User: The target is a Bug family tripartite tricarboxylate transporter substrate binding protein from Pseudomonadota.

Target sequence: MTQTPNTLRRALTMAALAVLGLGTTLASHAQAWPTKPIRIVVGFAPGGTTDVLARLMAQNLTDTLGQTVVIDNKPGASGNIAAAEVARAAPDGYTFLIAPTSVETA

Starting antibody Fv, numbered sequentially along each chain: VH: EVQLLESGGGLVQPGGSLRLSCAASGFTFRQHSMAWVRQAPGKGLEWVSRILKGGSITHYADSVKGRFTISRDNSKNTLYLQMNSLRAEDTAVYYCAGLRPYVDPNGIPDSAEIIGHWGQGTLVTVSS VL: DIQMTQSPSSLSASVGDRVTITCRASQSVLDDVAWYQQKPGKAPKLLIYKASNLQTGVPSRFSGSGSGTEFSLTISGLQPDDFATYYCQQDLYTSFTFGQGTKVEIK

Modelled complex:
């Protein structure tokens, strides 16, 4: 059993450890997060309705969190360009995604 | 008309304390972040402290951290700076600053804040 | 802390000249830079915000440009009222760092 580990079991174990590590890190950082600007990558062009709502949310988050929350528009490919940008970002809790098609019913 | 009027400056010995006040009018004070910026004689501008509109979130320059306390009273439209353990290096004109977010020319809102209004300043001199 | 480095520290120019002041950030501040004018004995006055937006009431001879780490303020057709000290400031990070200032003097 221990000599031939399953790739899926390893992936789930690594994901569980990442979640536990992230949770521990977030708990440790709860006193210090956020300490720098936060970026929200938005899969919509500037000036559209979703973008304006995202920017109003960013203003409210800036007030609540005490760090600037900026909108970074990456339109195209039905949100895939924005999703790829976030996937490449460090998993440090400072880069987030608002994607267009994953949440819409129309 | 927006007005920011600082008071409480003066001469104080090293190690002493002063409390600055800034009376604000002409805008909805409780909806704006506020800051203190200082300028030593003949020198440039130095950010000192910032307080968000709720009053619970504050930021300080490293040079004043632990010695200065920013606070606000939204019922009196007043910003405060309590300055303790004063040093000669704290000698400066202290400006009250009103912060605002802005909307770009295309109507797109922004979360970053700028200093939209400045007071006339109050002089603090720390000298024996 | 973000450092904002202005260049030059001072300059001499004649009425009608075009002058350019530069500001470099130690790391990206996106386009979140403001420019201020200060005359002796007076509080600073906002000129430019978000790198290139002209504040209401500021003459159109003032313009700003840049993004990331490199920014500039340009005065096209310098007037007697423009002899002052100019400061850049980043407003992305909470420390609101200022440049050290550029004094524009009459030649």
């Amino acid at each position: 059993m221990t000599q031939t580990p399953n790739t899926l079991r390893r992936a789930l174990t690594m994901a569980a450890l990442a979640v536990l590590g992230l949770g521990t890190t977030l708990a440790s950082h709860a006193q210090a997060w956020p300490t720098k600007p936060i970026r929200i990558v938005v899969g919509f062009a500037p000036g559209g309705t979703t973008d304006v709502l995202a920017r109003l949310m960013a203003q409210n988050l800036t007030d609540t969190l005490g760090q600037t929350v900026v909108i970074d528009n990456k339109p195209g490919a039905s949100g895939n360009i924005a999703a790829a940008e976030v996937a490449r970002a460090a998993p440090d809790g400072y880069t987030f995604l608002i994607a267009p098609t994953s949440v819409e019913t129309a | 008309e927006v007005q920011l009027l600082e008071s409480g400056g003066g001469l104080v010995q090293p190690g002493g304390s002063l409390r600055l006040s800034c009376a604000a009018s002409g805008f909805t004070f409780r909806q704006h972040s506020m800051a203190w910026v200082r300028q030593a004689p003949g020198k440039g501008l130095e950010w000192v402290s910032r307080i968000l509109k709720g009053g619970s979130i504050t930021h300080y320059a490293d040079s004043v951290k632990g010695r200065f306390t920013i606070s606000r009273d939204n019922s009196k439209n007043t910003l405060y700076l309590q300055m303790n353990s004063l040093r000669a290096e704290d000698t400066a004109v202290y400006y009250c600053a009103g912060l605002r977010p802005y909307v770009d020319p295309n109507g797109i809102p922004d979360s970053a804040e700028i200093i939209g209004h400045w007071g006339q300043g109050t002089l603090v001199t720390v000298s024996s | 802390d973000i450092q904002m480095t202005q260049s030059p520290s001072s300059l001499s120019a004649s009425v009608g000249d075009r002058v350019t002041i530069t500001c470099r950030a130690s790391q990206s501040v996106l386009d979140d830079v403001a420019w201020y004018q200060q005359k002796p004995g007076k509080a600073p006055k906002l000129l430019i915000y978000k790198a290139s937006n002209l504040q209401t009431g500021v003459p159109s001879r003032f313009s700003g440009s840049g993004s990331g780490t490199e920014f500039s303020l340009t005065i096209s057709g310098l007037q007697p009222d423009d002899f002052a000290t100019y400061y850049c400031q980043q407003d992305l990070y909470t420390s609101f760092t200022f440049g050290q200032g550029t004094k524009v003097e009459i030649k």

Model: Every structure and outcome here comes from computational prediction, with nothing measured in an experiment.

User: The first mutant is heavy H59→M/light L92→K. Heavy H59 hydrogen-bonds to the backbone of target G66, while light L92 rests on target P37 and T68 and bonds to T68 through its own backbone. What happens?

Model: The pair is predicted to weaken binding greatly. No reliable pose emerges, so the new contacts are unknown. Losing the histidine's hydrogen bond or putting a charge beside the target's proline could each be responsible. The starting design remains the incumbent.

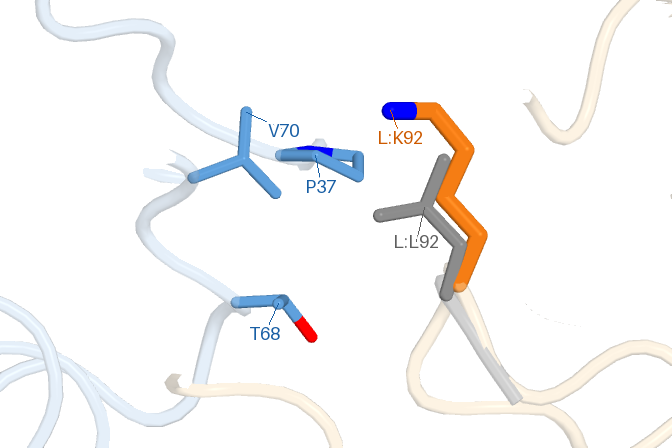
Light L92→K overlaid on the incumbent's pose near target P37, T68 and V70, with the old side chain gray, the new one orange and the target blue. Throughout, dashed lines are the polar contacts of just the one model drawn; some don't hold up in repeat predictions, and the text doesn't count them.

User: What about heavy S111→H? The serine sits against target A58 and Q59 and hydrogen-bonds to the V69 backbone.

Model: Predicted binding is about the same, so the serine stays. The histidine lies against target T68 and V70 instead, apparently trading one set of contacts for another of similar worth.

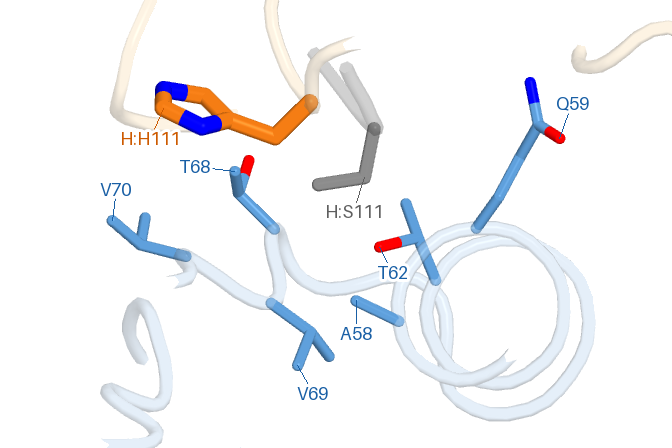
Heavy S111→H among target A58, Q59, T68, V69 and V70.

User: Heavy K53 forms a salt bridge with target D63, and light L92 contacts target P37 and T68. How does heavy K53→N/light L92→Q fare?

Model: Much weaker binding is predicted, with no dependable pose. Asparagine cannot form the salt bridge and glutamine is more polar than leucine, so either mutation might do the damage.

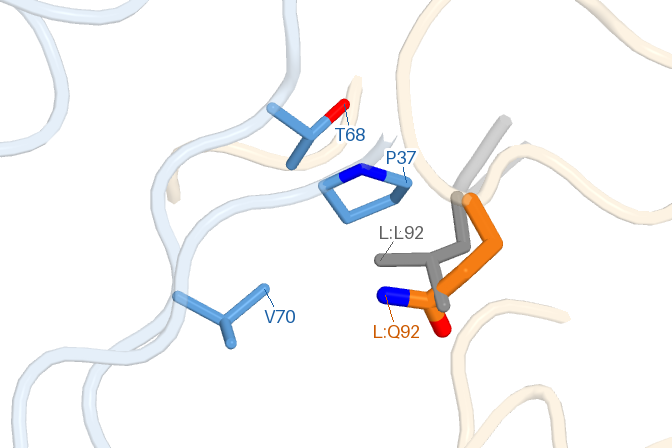
Light L92→Q overlaid on the incumbent's pose beside target P37, T68 and V70.

User: In CDR-H3, heavy P109 leans on target R55, and the backbones of heavy P109 and D110 hydrogen-bond to target R55 and Q59, respectively. What does heavy P109→F/D110→L do?

Model: It is predicted to weaken binding sharply, and the antibody's placement becomes uncertain. Proline restricts the backbone, so two bulky replacements may disturb the loop shape that presents those bonds.

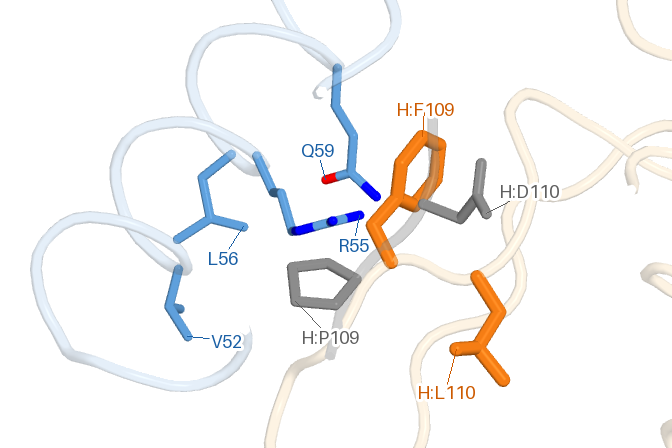
Heavy P109→F/D110→L overlaid on the incumbent's pose near target V52, R55, L56 and Q59.

User: And heavy H59→N/S111→V? The original residues hydrogen-bond to the target backbone at G66 and V69, respectively.

Model: This mutant also loses a great deal of predicted binding and has no trustworthy pose. Asparagine may be too short to reach target G66, and valine lacks serine's hydroxyl, but the pair cannot separate those effects.

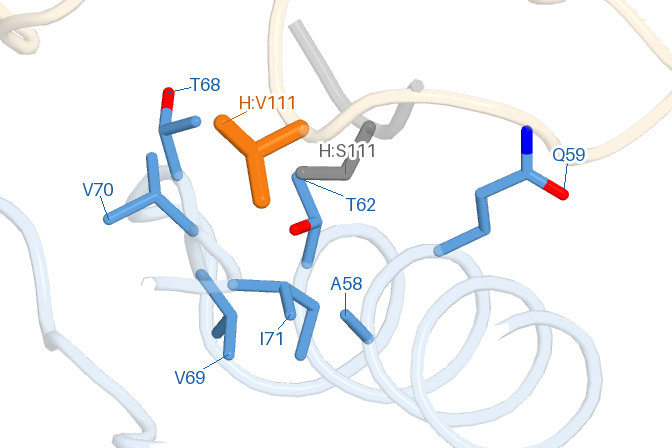
Heavy S111→V overlaid on the incumbent's pose near target A58, Q59 and V69.

User: Heavy A112 grazes target T68, and light T94 rests against target Q67. What comes of heavy A112→H/light T94→Y?

Model: Binding is predicted to weaken. The pose is too uncertain to assign contacts, though both replacements are larger and crowding is a plausible cause.

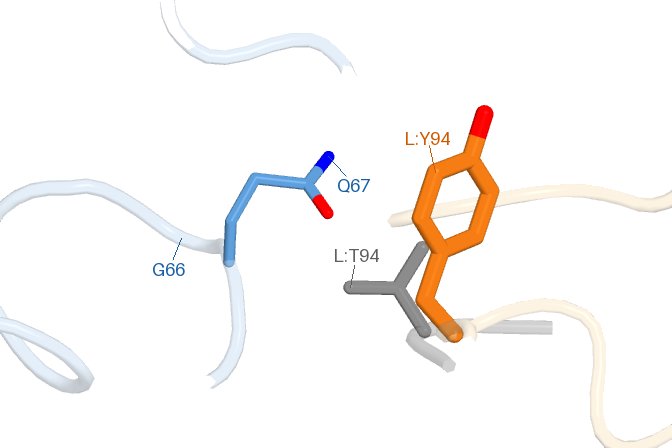
Light T94→Y beside target G66 and Q67.

User: Suppose the only mutation is heavy K53→R, at the lysine that lies against target D63 and pairs with its charge.

Model: That leaves predicted binding essentially unchanged, and the incumbent keeps its lysine. Arginine preserves the salt bridge, which suggests that either positive side chain can serve.

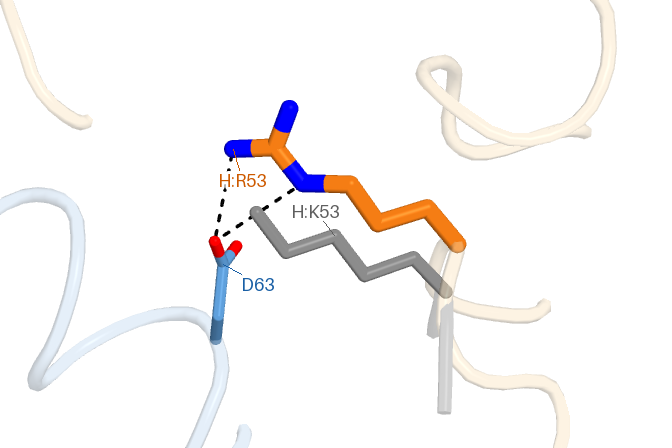
Heavy K53→R beside target D63.

User: Heavy I108 touches target P46, G47 and R55. How does heavy I108→R compare?

Model: It is predicted to strengthen binding, and this mutant becomes the incumbent. The arginine lies along target R55. Elsewhere, heavy I57 gains contact with target T64, and heavy S111 gains a hydrogen bond to the target Q59 backbone. Two neighboring positive charges do not readily explain a gain, so the benefit may come from a small resettling of the interface.

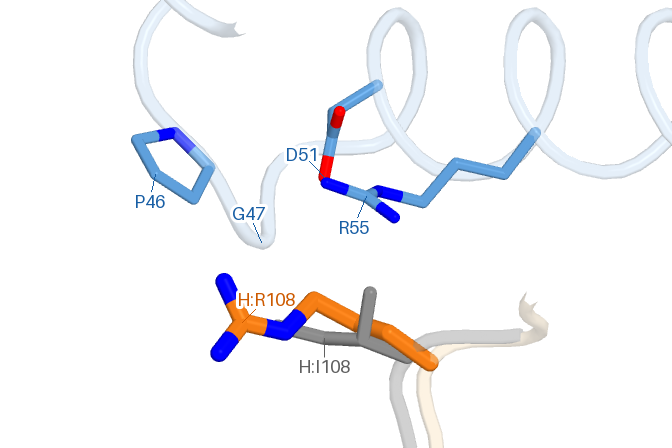
Heavy I108→R near target P46, G47, D51 and R55.

User: On that incumbent, light T94 only brushes target G66 and Q67, and light F96 makes no consistent target contact. What about light T94→S/F96→D?

Model: The prediction shows no real change in binding, and neither mutation is kept. The serine grazes target Q67 and the aspartate finds no regular partner. Heavy I57 loses its contact with target T64, apparently at little cost.

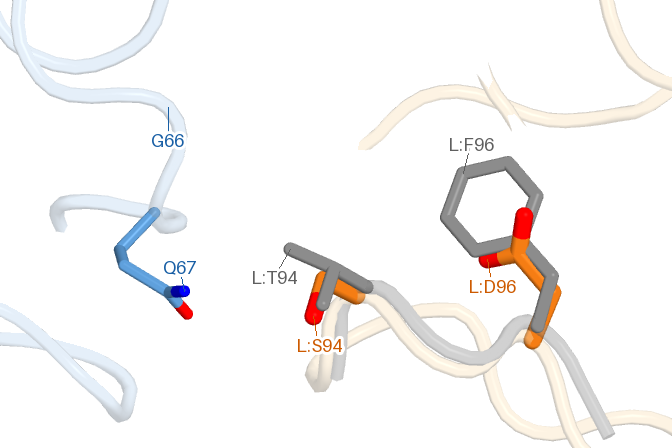
Light T94→S/F96→D with target G66 and Q67.

User: Heavy S111 now hydrogen-bonds to the target backbone at A58, Q59 and V69. What does heavy S111→V do alone?

Model: It is predicted to weaken binding severely, leaving no reliable pose. Since the larger histidine is tolerated in the starting design, size alone is an unlikely cause. Valine probably suffers because it puts a branched, nonpolar group against polar backbone atoms.

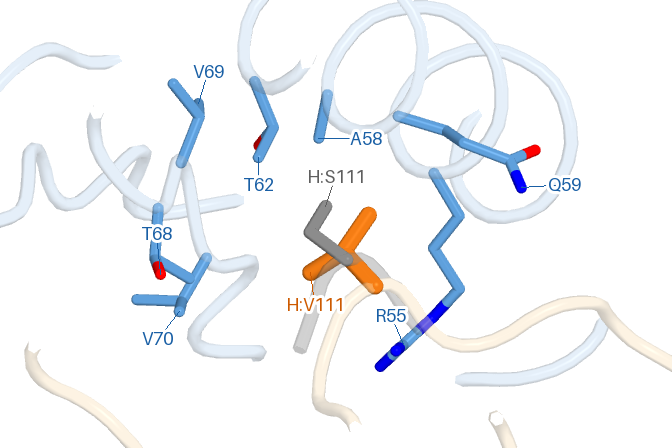
Heavy S111→V among target A58, Q59, T62 and V69.

User: Light L30, in CDR-L1, sits against target V70. What follows from light L30→S?

Model: A large drop in predicted binding follows. The serine has no lasting contact with the target, which suggests that the hydrophobic pairing of leucine and valine is an important anchor.

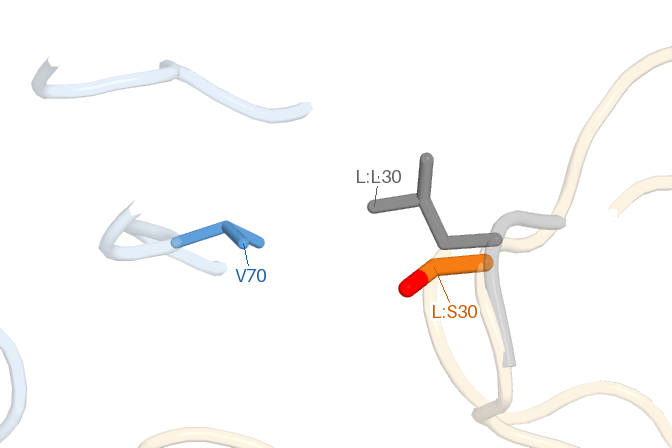
Light L30→S beside target V70.

User: Consider heavy P101→Y/light T94→S. The proline just reaches target Q59, and the threonine skims target G66 and Q67.

Model: Together they are predicted to strengthen binding, and both enter the incumbent. The tyrosine lies against target Q59 and D63, hydrogen-bonding to the Q59 backbone and to D63, while light S94 grazes target Q67. Heavy S111 trades its bond to target Q59 for close contact with A58 and Q59, and heavy E113 no longer sits near the like charge of target D63. The tyrosine's ring and hydroxyl offer the likeliest explanation, although no mutant tests it alone.

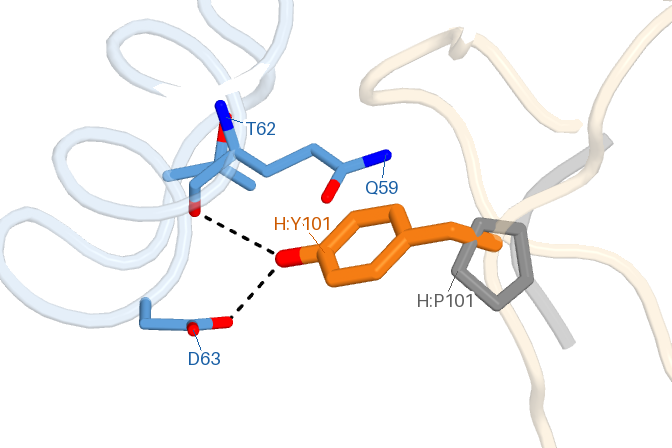
Heavy P101→Y with target Q59, T62 and D63.

User: Heavy L52 contacts target D63, and heavy D110 bonds through its backbone to target Q59. How does heavy L52→M/D110→S do?

Model: Stronger binding is predicted, so both mutations are carried forward. The methionine spans target T62, D63 and G66, and the serine keeps the backbone bond. Heavy R50 gains a hydrogen bond to the target G66 backbone, while heavy R108 loses contact with target G47 and heavy S111 with target A58 and Q59. Flexible methionine may fit the end of this target helix better, though removing the aspartate's charge could also contribute.

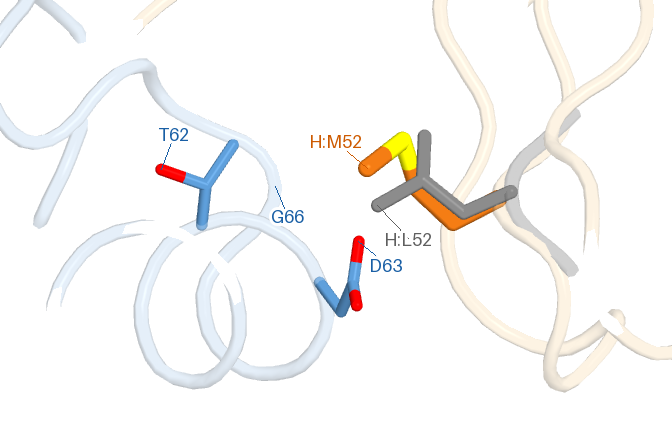
Heavy L52→M with target T62, D63 and G66.

User: Heavy R108 lies against target R55 despite their like charges, and light S94 brushes target G66 and Q67. What about heavy R108→Y/light S94→R?

Model: This mutant is predicted to weaken binding greatly. The tyrosine settles on target P46 and G47, and the new arginine meets target G66 and Q67 and hydrogen-bonds to T68. However, heavy R50 loses its bond to target G66, and heavy M52 loses target T62. The new contacts may come at the expense of the CDR-H2 fit.

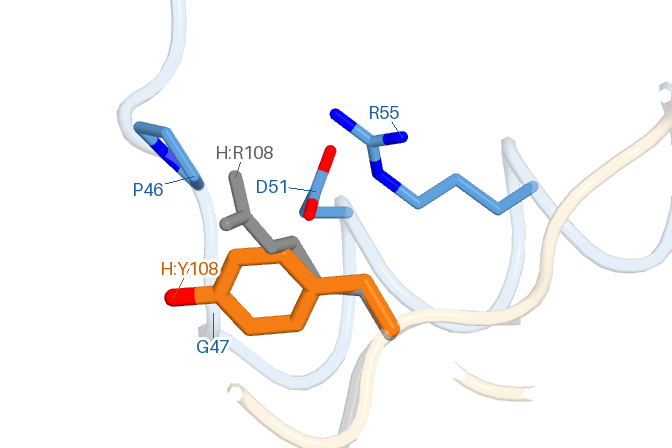
Heavy R108→Y near target P46, G47, D51 and R55.

User: Light L92 still rests on target P37 and T68, with a backbone bond to T68. What is the effect of light L92→Y?

Model: Predicted binding weakens. The tyrosine keeps those contacts and adds target V70, but heavy I57 loses its contact with target G66. The larger ring may shift the antibody enough to loosen the fit elsewhere.

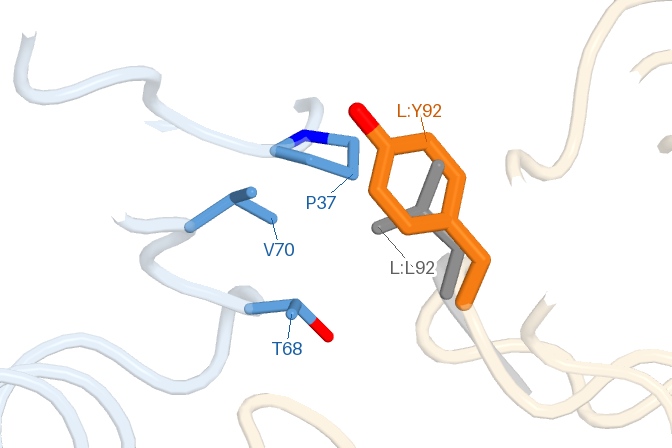
Light L92→Y beside target P37, T68 and V70.

User: And heavy Y102→F/R108→H? The tyrosine has only glancing contact with target Q59, and the arginine lies along target R55.

Model: The combination is predicted to weaken binding. The phenylalanine has no persistent target contact, and the histidine touches target G47 rather than R55. Like tyrosine at heavy 108, it gives up the R55 contact, which may matter, but each comes with a second mutation.

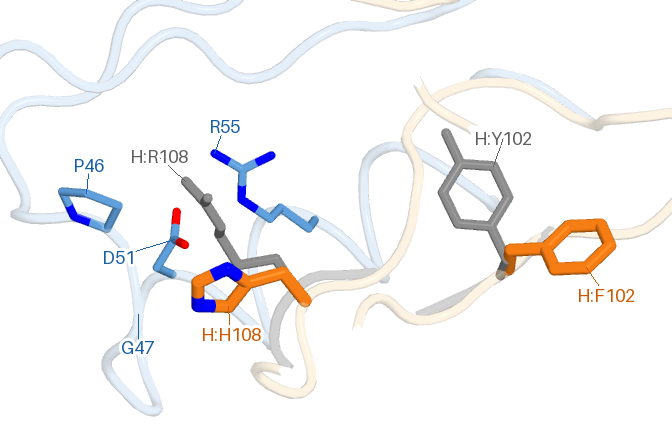
Heavy Y102→F/R108→H with target P46, G47, D51 and R55.

User: What happens with heavy A112→Y/light L92→H? The alanine grazes target T68, and the leucine contacts target P37 and T68, bonding to T68 through its backbone.

Model: Binding is expected to be far weaker, and no convincing pose emerges. Both positions border target T68, so two rings may overcrowd that spot. The incumbent stands.

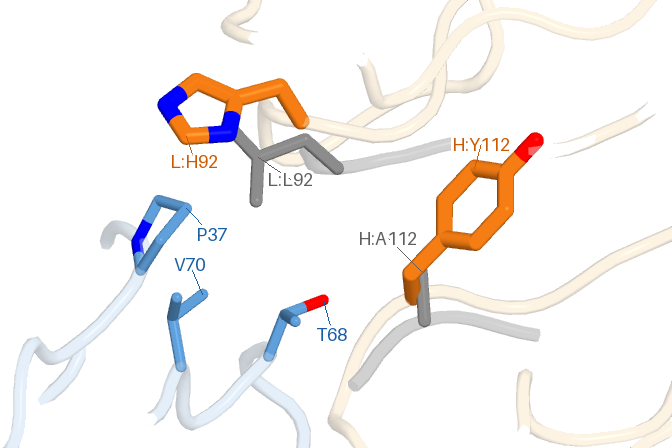
Heavy A112→Y/light L92→H overlaid on the incumbent's pose near target P37, T68 and V70.

User: Which design is best overall, and what does this target want from a binder?

Model: The best carries heavy L52→M/P101→Y/I108→R/D110→S and light T94→S. It is predicted to bind far more strongly than the start, with moderate confidence in the modelled interface.

Its sequence is: VH: EVQLLESGGGLVQPGGSLRLSCAASGFTFRQHSMAWVRQAPGKGLEWVSRIMKGGSITHYADSVKGRFTISRDNSKNTLYLQMNSLRAEDTAVYYCAGLRYYVDPNGRPSSAEIIGHWGQGTLVTVSS VL: DIQMTQSPSSLSASVGDRVTITCRASQSVLDDVAWYQQKPGKAPKLLIYKASNLQTGVPSRFSGSGSGTEFSLTISGLQPDDFATYYCQQDLYSSFTFGQGTKVEIK

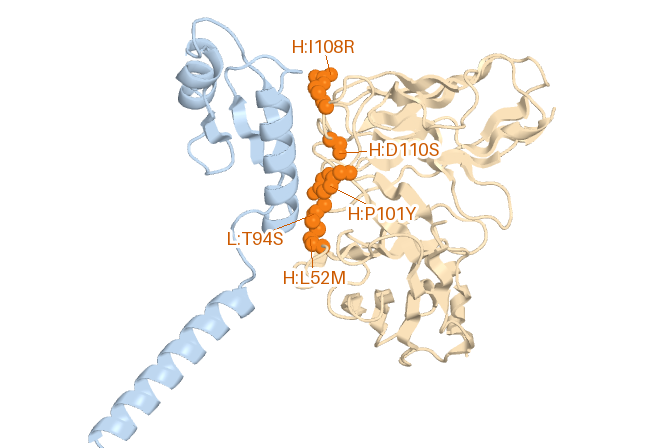
The whole final complex, with the target pale blue, the antibody pale orange and the side chains that differ from the start as orange spheres.

Along the target helix from R55 to D63, the predictions favor a positive side chain at heavy 53 and tyrosine at heavy 101, both engaging target D63. They prefer arginine to isoleucine at heavy 108, next to a proline at heavy 109 that rests on target V52, R55 and L56. Methionine at heavy 52 and serine at heavy 110 are favored as a pair, while heavy R50 and H59 supply hydrogen bonds to the target G66 backbone.

Around the target strand, they favor leucine at light 30 against target V70, leucine at light 92 against target P37 and T68, and a polar residue such as serine or histidine at heavy 111.

The clearest things to avoid are serine at light 30, valine at heavy 111 and tyrosine at light 92. On evidence from paired mutations only, the predictions also discourage polar replacements at light 92 and rings at heavy 108, 109 or 112.